Client: A valine on a target loop, with several binder side chains gathered around it, marks this site on a FAS1 domain-containing protein from Flavobacteriaceae.

The target is: MDSNKSIVKNTENSENHKTLLAVMRASDLEEVLGYDGPFTLFAPTDKAFDKLSDATMDELLDPRNKKKLYALMTYHIVAGNFSASKILKAMCRGNGKAVFTTVNGNELTATMNGVDIIITDSFGNTAKIISADANQCNGVIHEIDSVIRPSRL

The starting minibinder, of 88 residues, is: SLFLRMFRRVESDPDRDFDFVASVAYKASRRFARLISEEGRVTEEMRREAAEYAREIENFIEDPRERELIVRLFREHMEEFFEAAERQ

The predicted pose of the binder on its target:
């Protein structure tokens, strides 16, 4: 990704984030993410979205579910520029656990498993950071291998 | 975990030093985990690269007490990581 470009612009140019772009556009987040910041985005890859059923994906992309999609997408966003090193520092200060309040208002936790940073959602489901510190002009992207959820979809 | 043990022992707290060391250690450990998976074993080349990361940390940290401590902990971390990988 190009550190001189915004989150939205880099997502447009990515081979691995086509679904993320579609979801961002369907939820009207892209304009905010294109100009405001700094943000930390835990970005599911297309493979991460493939773990969801076709029915779940059809529901997410249904225009009638825009508010649910917005809640889901804002759960993947933390206000601020939290590099992997800052997440690790927060874990050290939190006795092995860091807690982040998302733009959605619900919490994520970060812990270590071996060499991997693990993000745990409100239901105890986990997502692994598979590529960290993709710097953007308006924040940072950490790629994750699963979609995280603030509530029932 | 081995990462958090290393970081808890940093006695100097300029965010600059912690951010650099954490970035190097995280990047190095994930890179070697990937390379070991691809090669099926720990190689001498990987050990040589780990020593180069240790030098990078050594050259970055200005405080001699912090430098000695952190470089030693990084070397211990890498040796434990490689030894654990060889047992698998």
């Amino acid at each position: 990704m190009d550190s001189n470009k915004s989150i939205v612009k880099n997502t447009e140019n990515s081979e691995n984030h086509k679904t993320l772009l579609a979801v961002m556009r369907a939820s009207d987040l892209e304009e905010v993410l294109g100009y405001d910041g700094p943000f930390t985005l835990f970005a599911p890859t297309d493979k991460a979205f493939d773990k969801l059923s076709d029915a779940t994906m059809d529901e997410l992309l249904d225009p009638r579910n825009k508010k649910k999609l917005y809640a889901l997408m804002t759960y993947h966003i933390v206000a601020g520029n939290f590099s992997a090193s800052k997440i690790l520092k927060a874990m050290c200060r939190g006795n092995g656990k860091a807690v982040f309040t998302t733009v959605n208002g619900n919490e994520l936790t970060a812990t270590m498993n071996g060499v991997d940073i693990i993000i745990t959602d409100s239901f105890g489901n986990t997502a692994k950071i598979i590529s960290a510190d993709a710097n953007q002009c308006n924040g940072v992207i950490h790629e994750i291998d699963s979609v995280i959820r603030p509530s029932r979809l | 975990s081995l990462f958090l043990r290393m970081f808890r022992r940093v006695e100097s707290d300029p965010d600059r030093d912690f951010d650099f060391v954490a970035s190097v250690a995280y990047k190095a450990s994930r890179r070697f985990a990937r390379l070991i998976s691809e090669e099926g074993r720990v190689t001498e080349e990987m050990r040589r690269e780990a020593a180069e990361y240790a030098r990078e940390i050594e050259n970055f940290i200005e405080d001699p007490r912090e430098r000695e401590l952190i470089v030693r902990l990084f070397r211990e971390h890498m040796e434990e990581f490689f030894e654990a990988a060889e047992r698998q």

Consultant: That valine is V115, and the site extends to a target helix bearing S85, L88, K89 and C92. All structures and outcomes here are computed predictions, unverified by measurement. Each step makes swaps in the best binder so far, the reference.

Client: With L4V+R30W, does the binder become less sticky?

Consultant: Yes, far less sticky in the prediction. In the reference, L4 rests on the target's M112, while R30 touches target V115 and I130, forms a salt bridge with D116 and hydrogen-bonds to the I130 backbone. The variant has no reliable placement. Losing arginine's charge may matter, but neither swap is isolated.

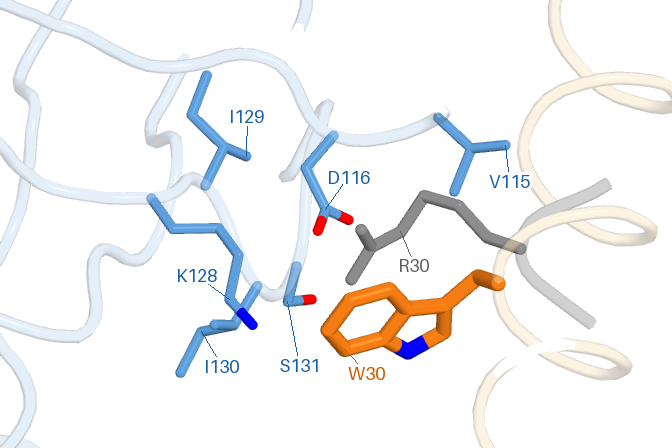
R30W near target V115, D116 and I130, with the old side chain gray, the new one orange and target residues blue. Throughout, dashed lines are the polar contacts of just the one model drawn; the text goes by what most predictions agree on, which may be fewer bonds.

Client: How would you characterise F3L+D13M?

Consultant: Favourable: predicted binding improves greatly, making this the reference. The smaller L3 keeps the target's V115 but leaves M112, and loop position 13 has no lasting contact either way. Binder S1 gains a hydrogen bond to the target's G114 backbone, binder A33 meets V115, and binder R30 stops packing against I130. The interface may be resettling, though the credit can't be divided.

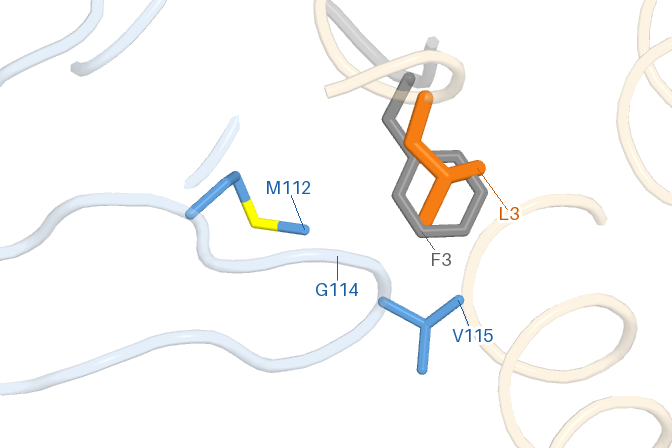
F3L beside target M112, G114 and V115.

Client: Can R8Y out-bind the reference?

Consultant: No, it is predicted to tie, so R8 stays. Both side chains lie against the target's C92, and a backbone hydrogen bond moves from C92 to G96, plausibly an even trade. Binder L3 also loses V115.

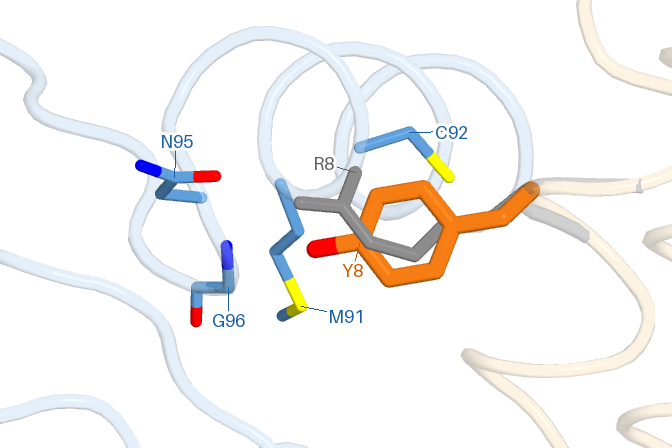
R8Y beside target C92 and G96.

Client: Does D19Y+S29K make it less sticky?

Consultant: Yes, much less, as modelled. D19 hydrogen-bonds to the target's S85 and S29 grazes V115, whereas the variant can't be placed with confidence. Tyrosine may be too bulky for that polar contact, though lysine could contribute.

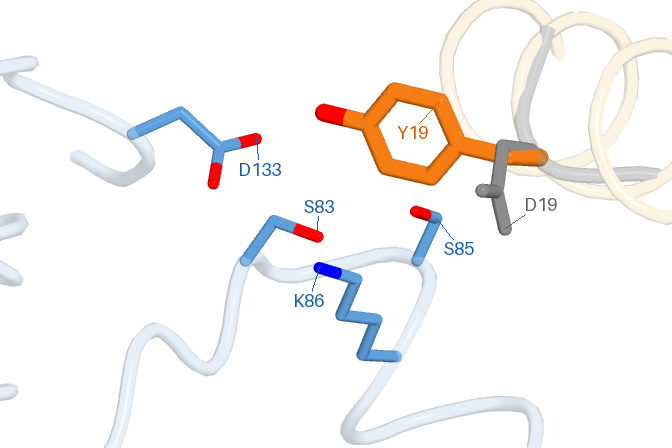
D19Y, laid onto the earlier design's pose, near target S85 and K86.

Client: What is the effect of E11P+S29D?

Consultant: Favourable: computed binding improves, and both swaps carry forward. P11 gives up glutamate's faint contact with the target's K89 and C92, while D29 sits more fully against V115 than serine does. Binder L3 shifts from V115 to L88, binder F7 shifts from L88 to C92, and S1 loses its hydrogen bond. Proline might stiffen the binder's loop, but either swap could be responsible.

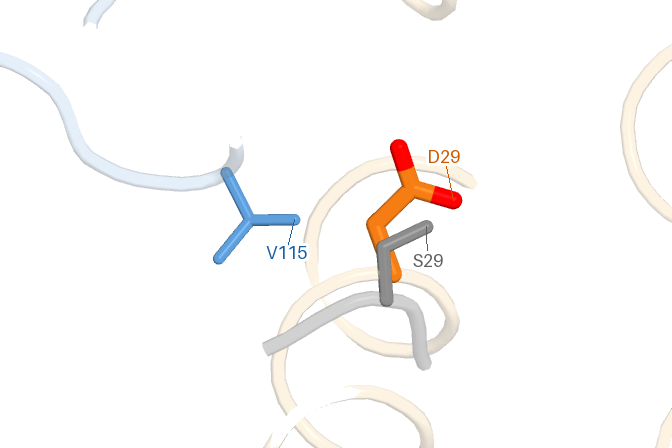
S29D beside target V115.

Client: Can E62R bind better than the reference?

Consultant: No, a tie is expected, and the reference stands. Neither side chain at this loop position holds a target contact, which probably explains why reversing the charge matters little.

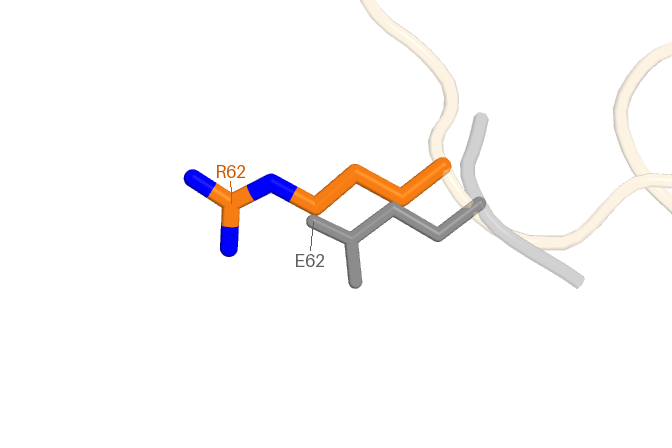
E62R, with no target residue close enough to draw.

Client: Is the D15T+F18L variant less sticky?

Consultant: Yes, predicted binding is far weaker. The reference holds the target's K89 through a salt bridge from D15 and packing from F18. The swaps remove both charge and ring, and no dependable pose emerges, suggesting that this grip on the lysine matters.

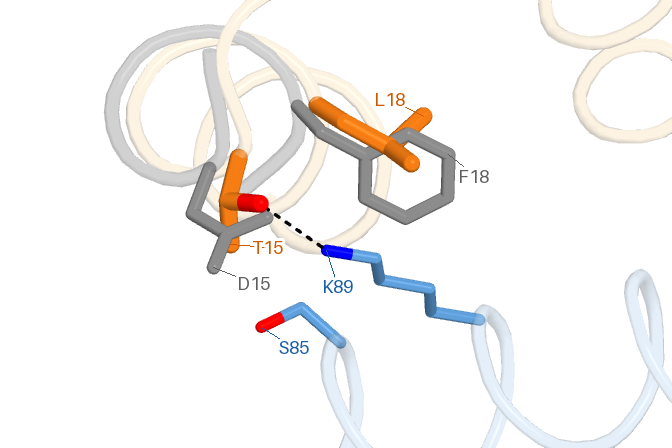
D15T+F18L near target S85 and K89.

Client: Characterise D19Q+A22L for me.

Consultant: Unfavourable: modelled binding suffers badly. D19 and A22 both sit against the target's S85, with D19 supplying a hydrogen bond. The variant's placement is uncertain. Both replacements are larger, so crowding is a reasonable guess.

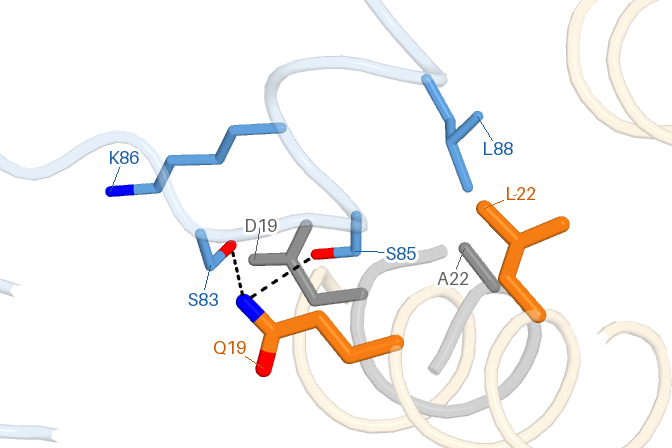
D19Q+A22L near target S85, K86 and L88.

Client: Can D15S+F18Y out-bind the reference?

Consultant: No, it is predicted to fall far short. The salt bridge and packing at the target's K89 give way to no convincing pose. Keeping an aromatic ring isn't enough here, which may point to the lost charge, although tyrosine's hydroxyl could also interfere.

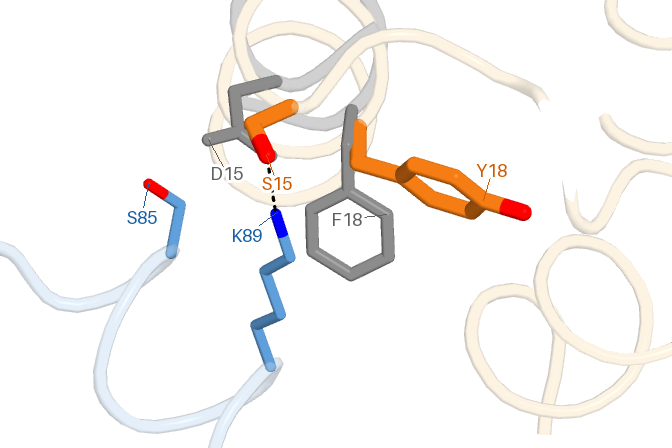
D15S+F18Y near target S85 and K89.

Client: With S1Q+F81Y, does stickiness drop?

Consultant: Yes, the prediction is weaker binding. S1 rests on the target's M112, whereas Q1 only brushes M112 and G114. Y81 meets target V115 as F81 does. A looser chain end or a hydroxyl near a greasy side chain might explain the loss.

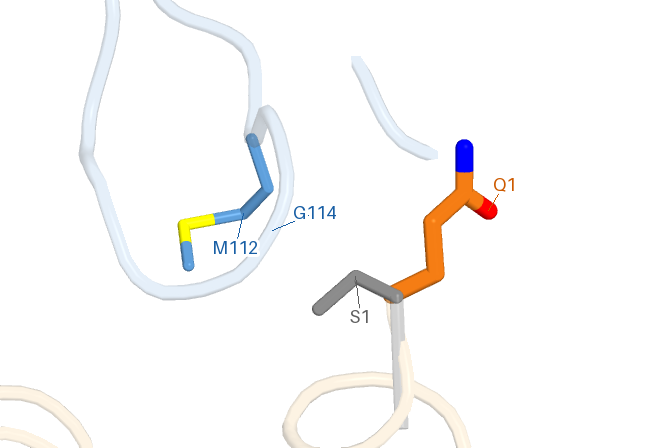
S1Q beside target M112 and G114.

Client: What does F7L do to binding?

Consultant: It is favourable: predicted binding improves, and L7 joins the reference. Phenylalanine contacts the target's C92, while leucine reaches both L88 and C92. Binder R8 also settles against C92. The branched side chain seems to fit this hydrophobic patch better than a flat ring.

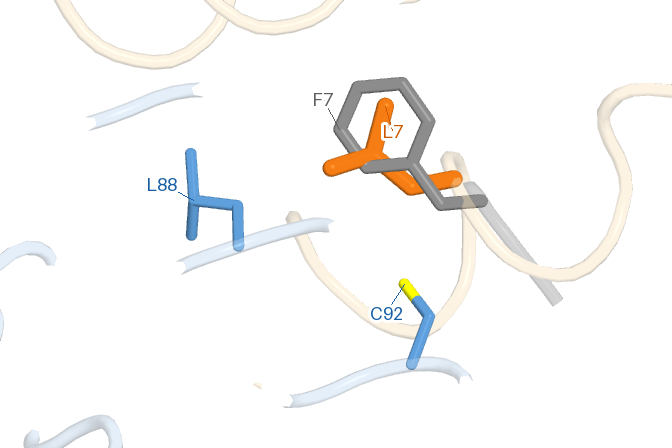
F7L beside target L88 and C92.

Client: Can L7F+F18L beat that reference?

Consultant: No, its computed binding falls far short. F7 loses the target's L88, though L18 still touches K89. Binder R8 leaves C92, D19 loses a salt bridge to target K86, and R30 loses a hydrogen bond to the target's I129 backbone. Undoing the previous step presumably explains part of the drop, and F18L may add to it.

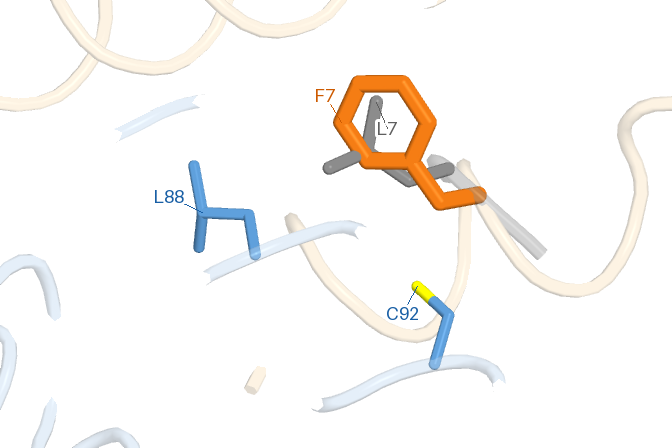
L7F beside target L88 and C92.

Client: Does P14S+A33S leave the binder less sticky?

Consultant: No, about equally sticky as modelled, so neither swap is kept. Position 14 makes no stable target contact before or after, and S33 meets the target's V115 as alanine does. Binder D19 gains a salt bridge to target K89 without evident benefit.

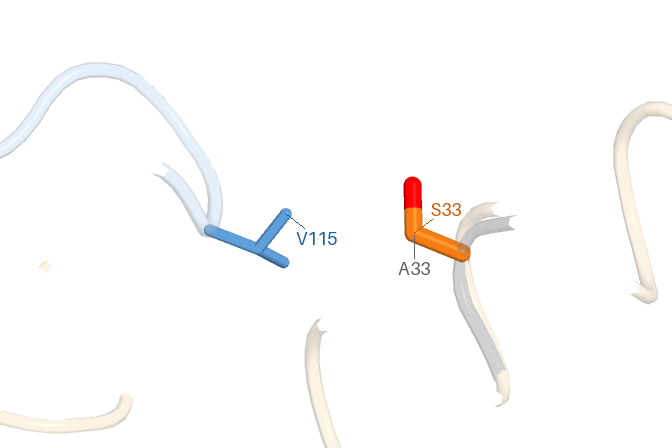
A33S beside target V115.

Client: How would you characterise A22L alone?

Consultant: Unfavourable: predicted binding suffers greatly. Alanine touches the target's S85, and leucine adds L88 and K89. However, binder D19 loses its hydrogen bond and packing with S85, and its salt bridge moves from target K86 to K89. The extra bulk apparently displaces a neighbour's polar contacts, so touching more of the target needn't help. This could also account for D19Q+A22L.

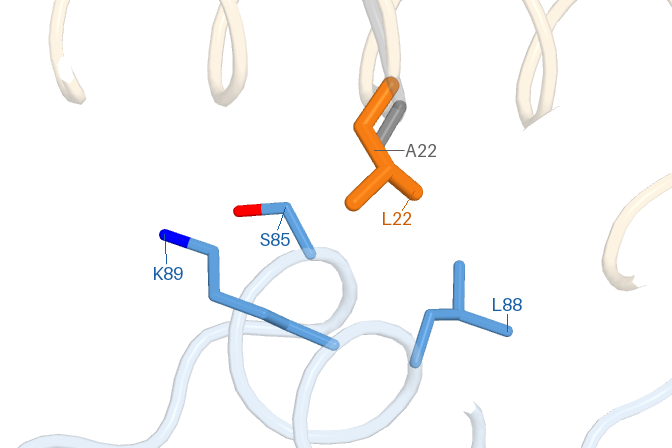
A22L beside target S85, L88 and K89.

Client: Can I61V+E79R out-bind the reference?

Consultant: No, the prediction is a tie, and the reference stays. Position 61 lies in a binder loop and 79 in its fourth helix, and neither engages the target steadily with the old or new side chain.

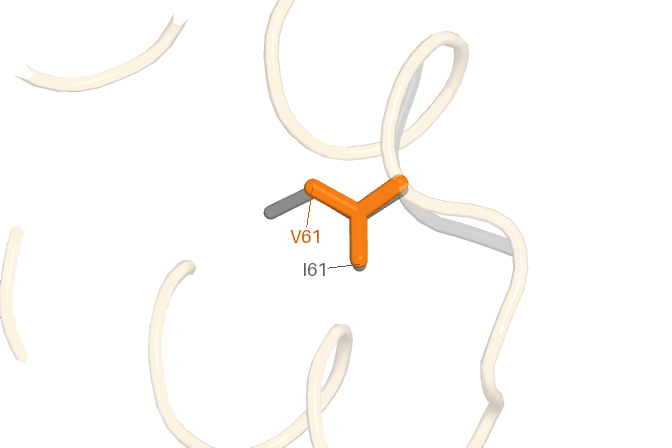
I61V, with no target residue near enough to show.

Client: With L7K+R30W, does the binder become less sticky?

Consultant: Yes, it is expected to be far less sticky. L7 covers the target's L88 and C92, while R30 engages target V115, D116 and the backbone of I129 and I130. The variant has no trustworthy pose. Adding charge at a hydrophobic patch and removing it opposite an aspartate could each hurt.

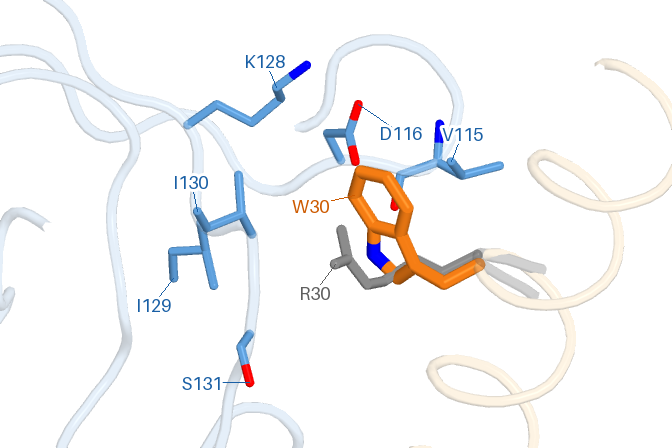
R30W, laid onto the earlier design's pose, near target V115, D116, I129 and I130.

Client: Which design ranks highest overall?

Consultant: The one carrying F3L+F7L+E11P+D13M+S29D. It is predicted to bind far better than the start, with a confidently modelled interface.

Its sequence is: SLLLRMLRRVPSMPDRDFDFVASVAYKADRRFARLISEEGRVTEEMRREAAEYAREIENFIEDPRERELIVRLFREHMEEFFEAAERQ

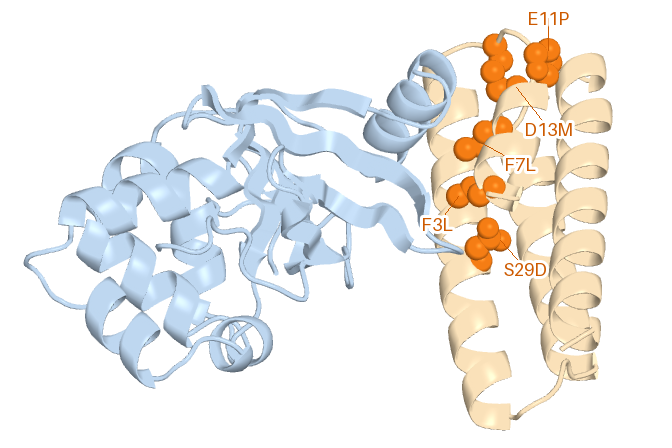
The whole final complex, with the target pale blue, the binder pale orange and side chains that differ from the start as orange spheres.

Client: So what does this target want from a binder?

Consultant: The predictions favour aliphatic side chains along the binder's first helix, where L3, L4 and L7 cover the target's L88, M91, C92 and M112. Only at position 7 is leucine's advantage over phenylalanine isolated.

On the second helix, they favour acidic D15 and aromatic F18 against target K89, acidic D19 against target S85 and K86, and a small residue at 22. Binder R30 supplies a positive charge for target D116 and hydrogen bonds to nearby backbone. Binder Y26, never varied, covers target A84, L88 and I117, while binder D29, R30, A33 and F81 surround the target's V115.

They disfavour bulk at binder position 22 most clearly. On the evidence of paired swaps, they also argue against replacing D15, F18, D19 or R30, or putting lysine at 7. Charge reversals away from the interface bring no predicted gain.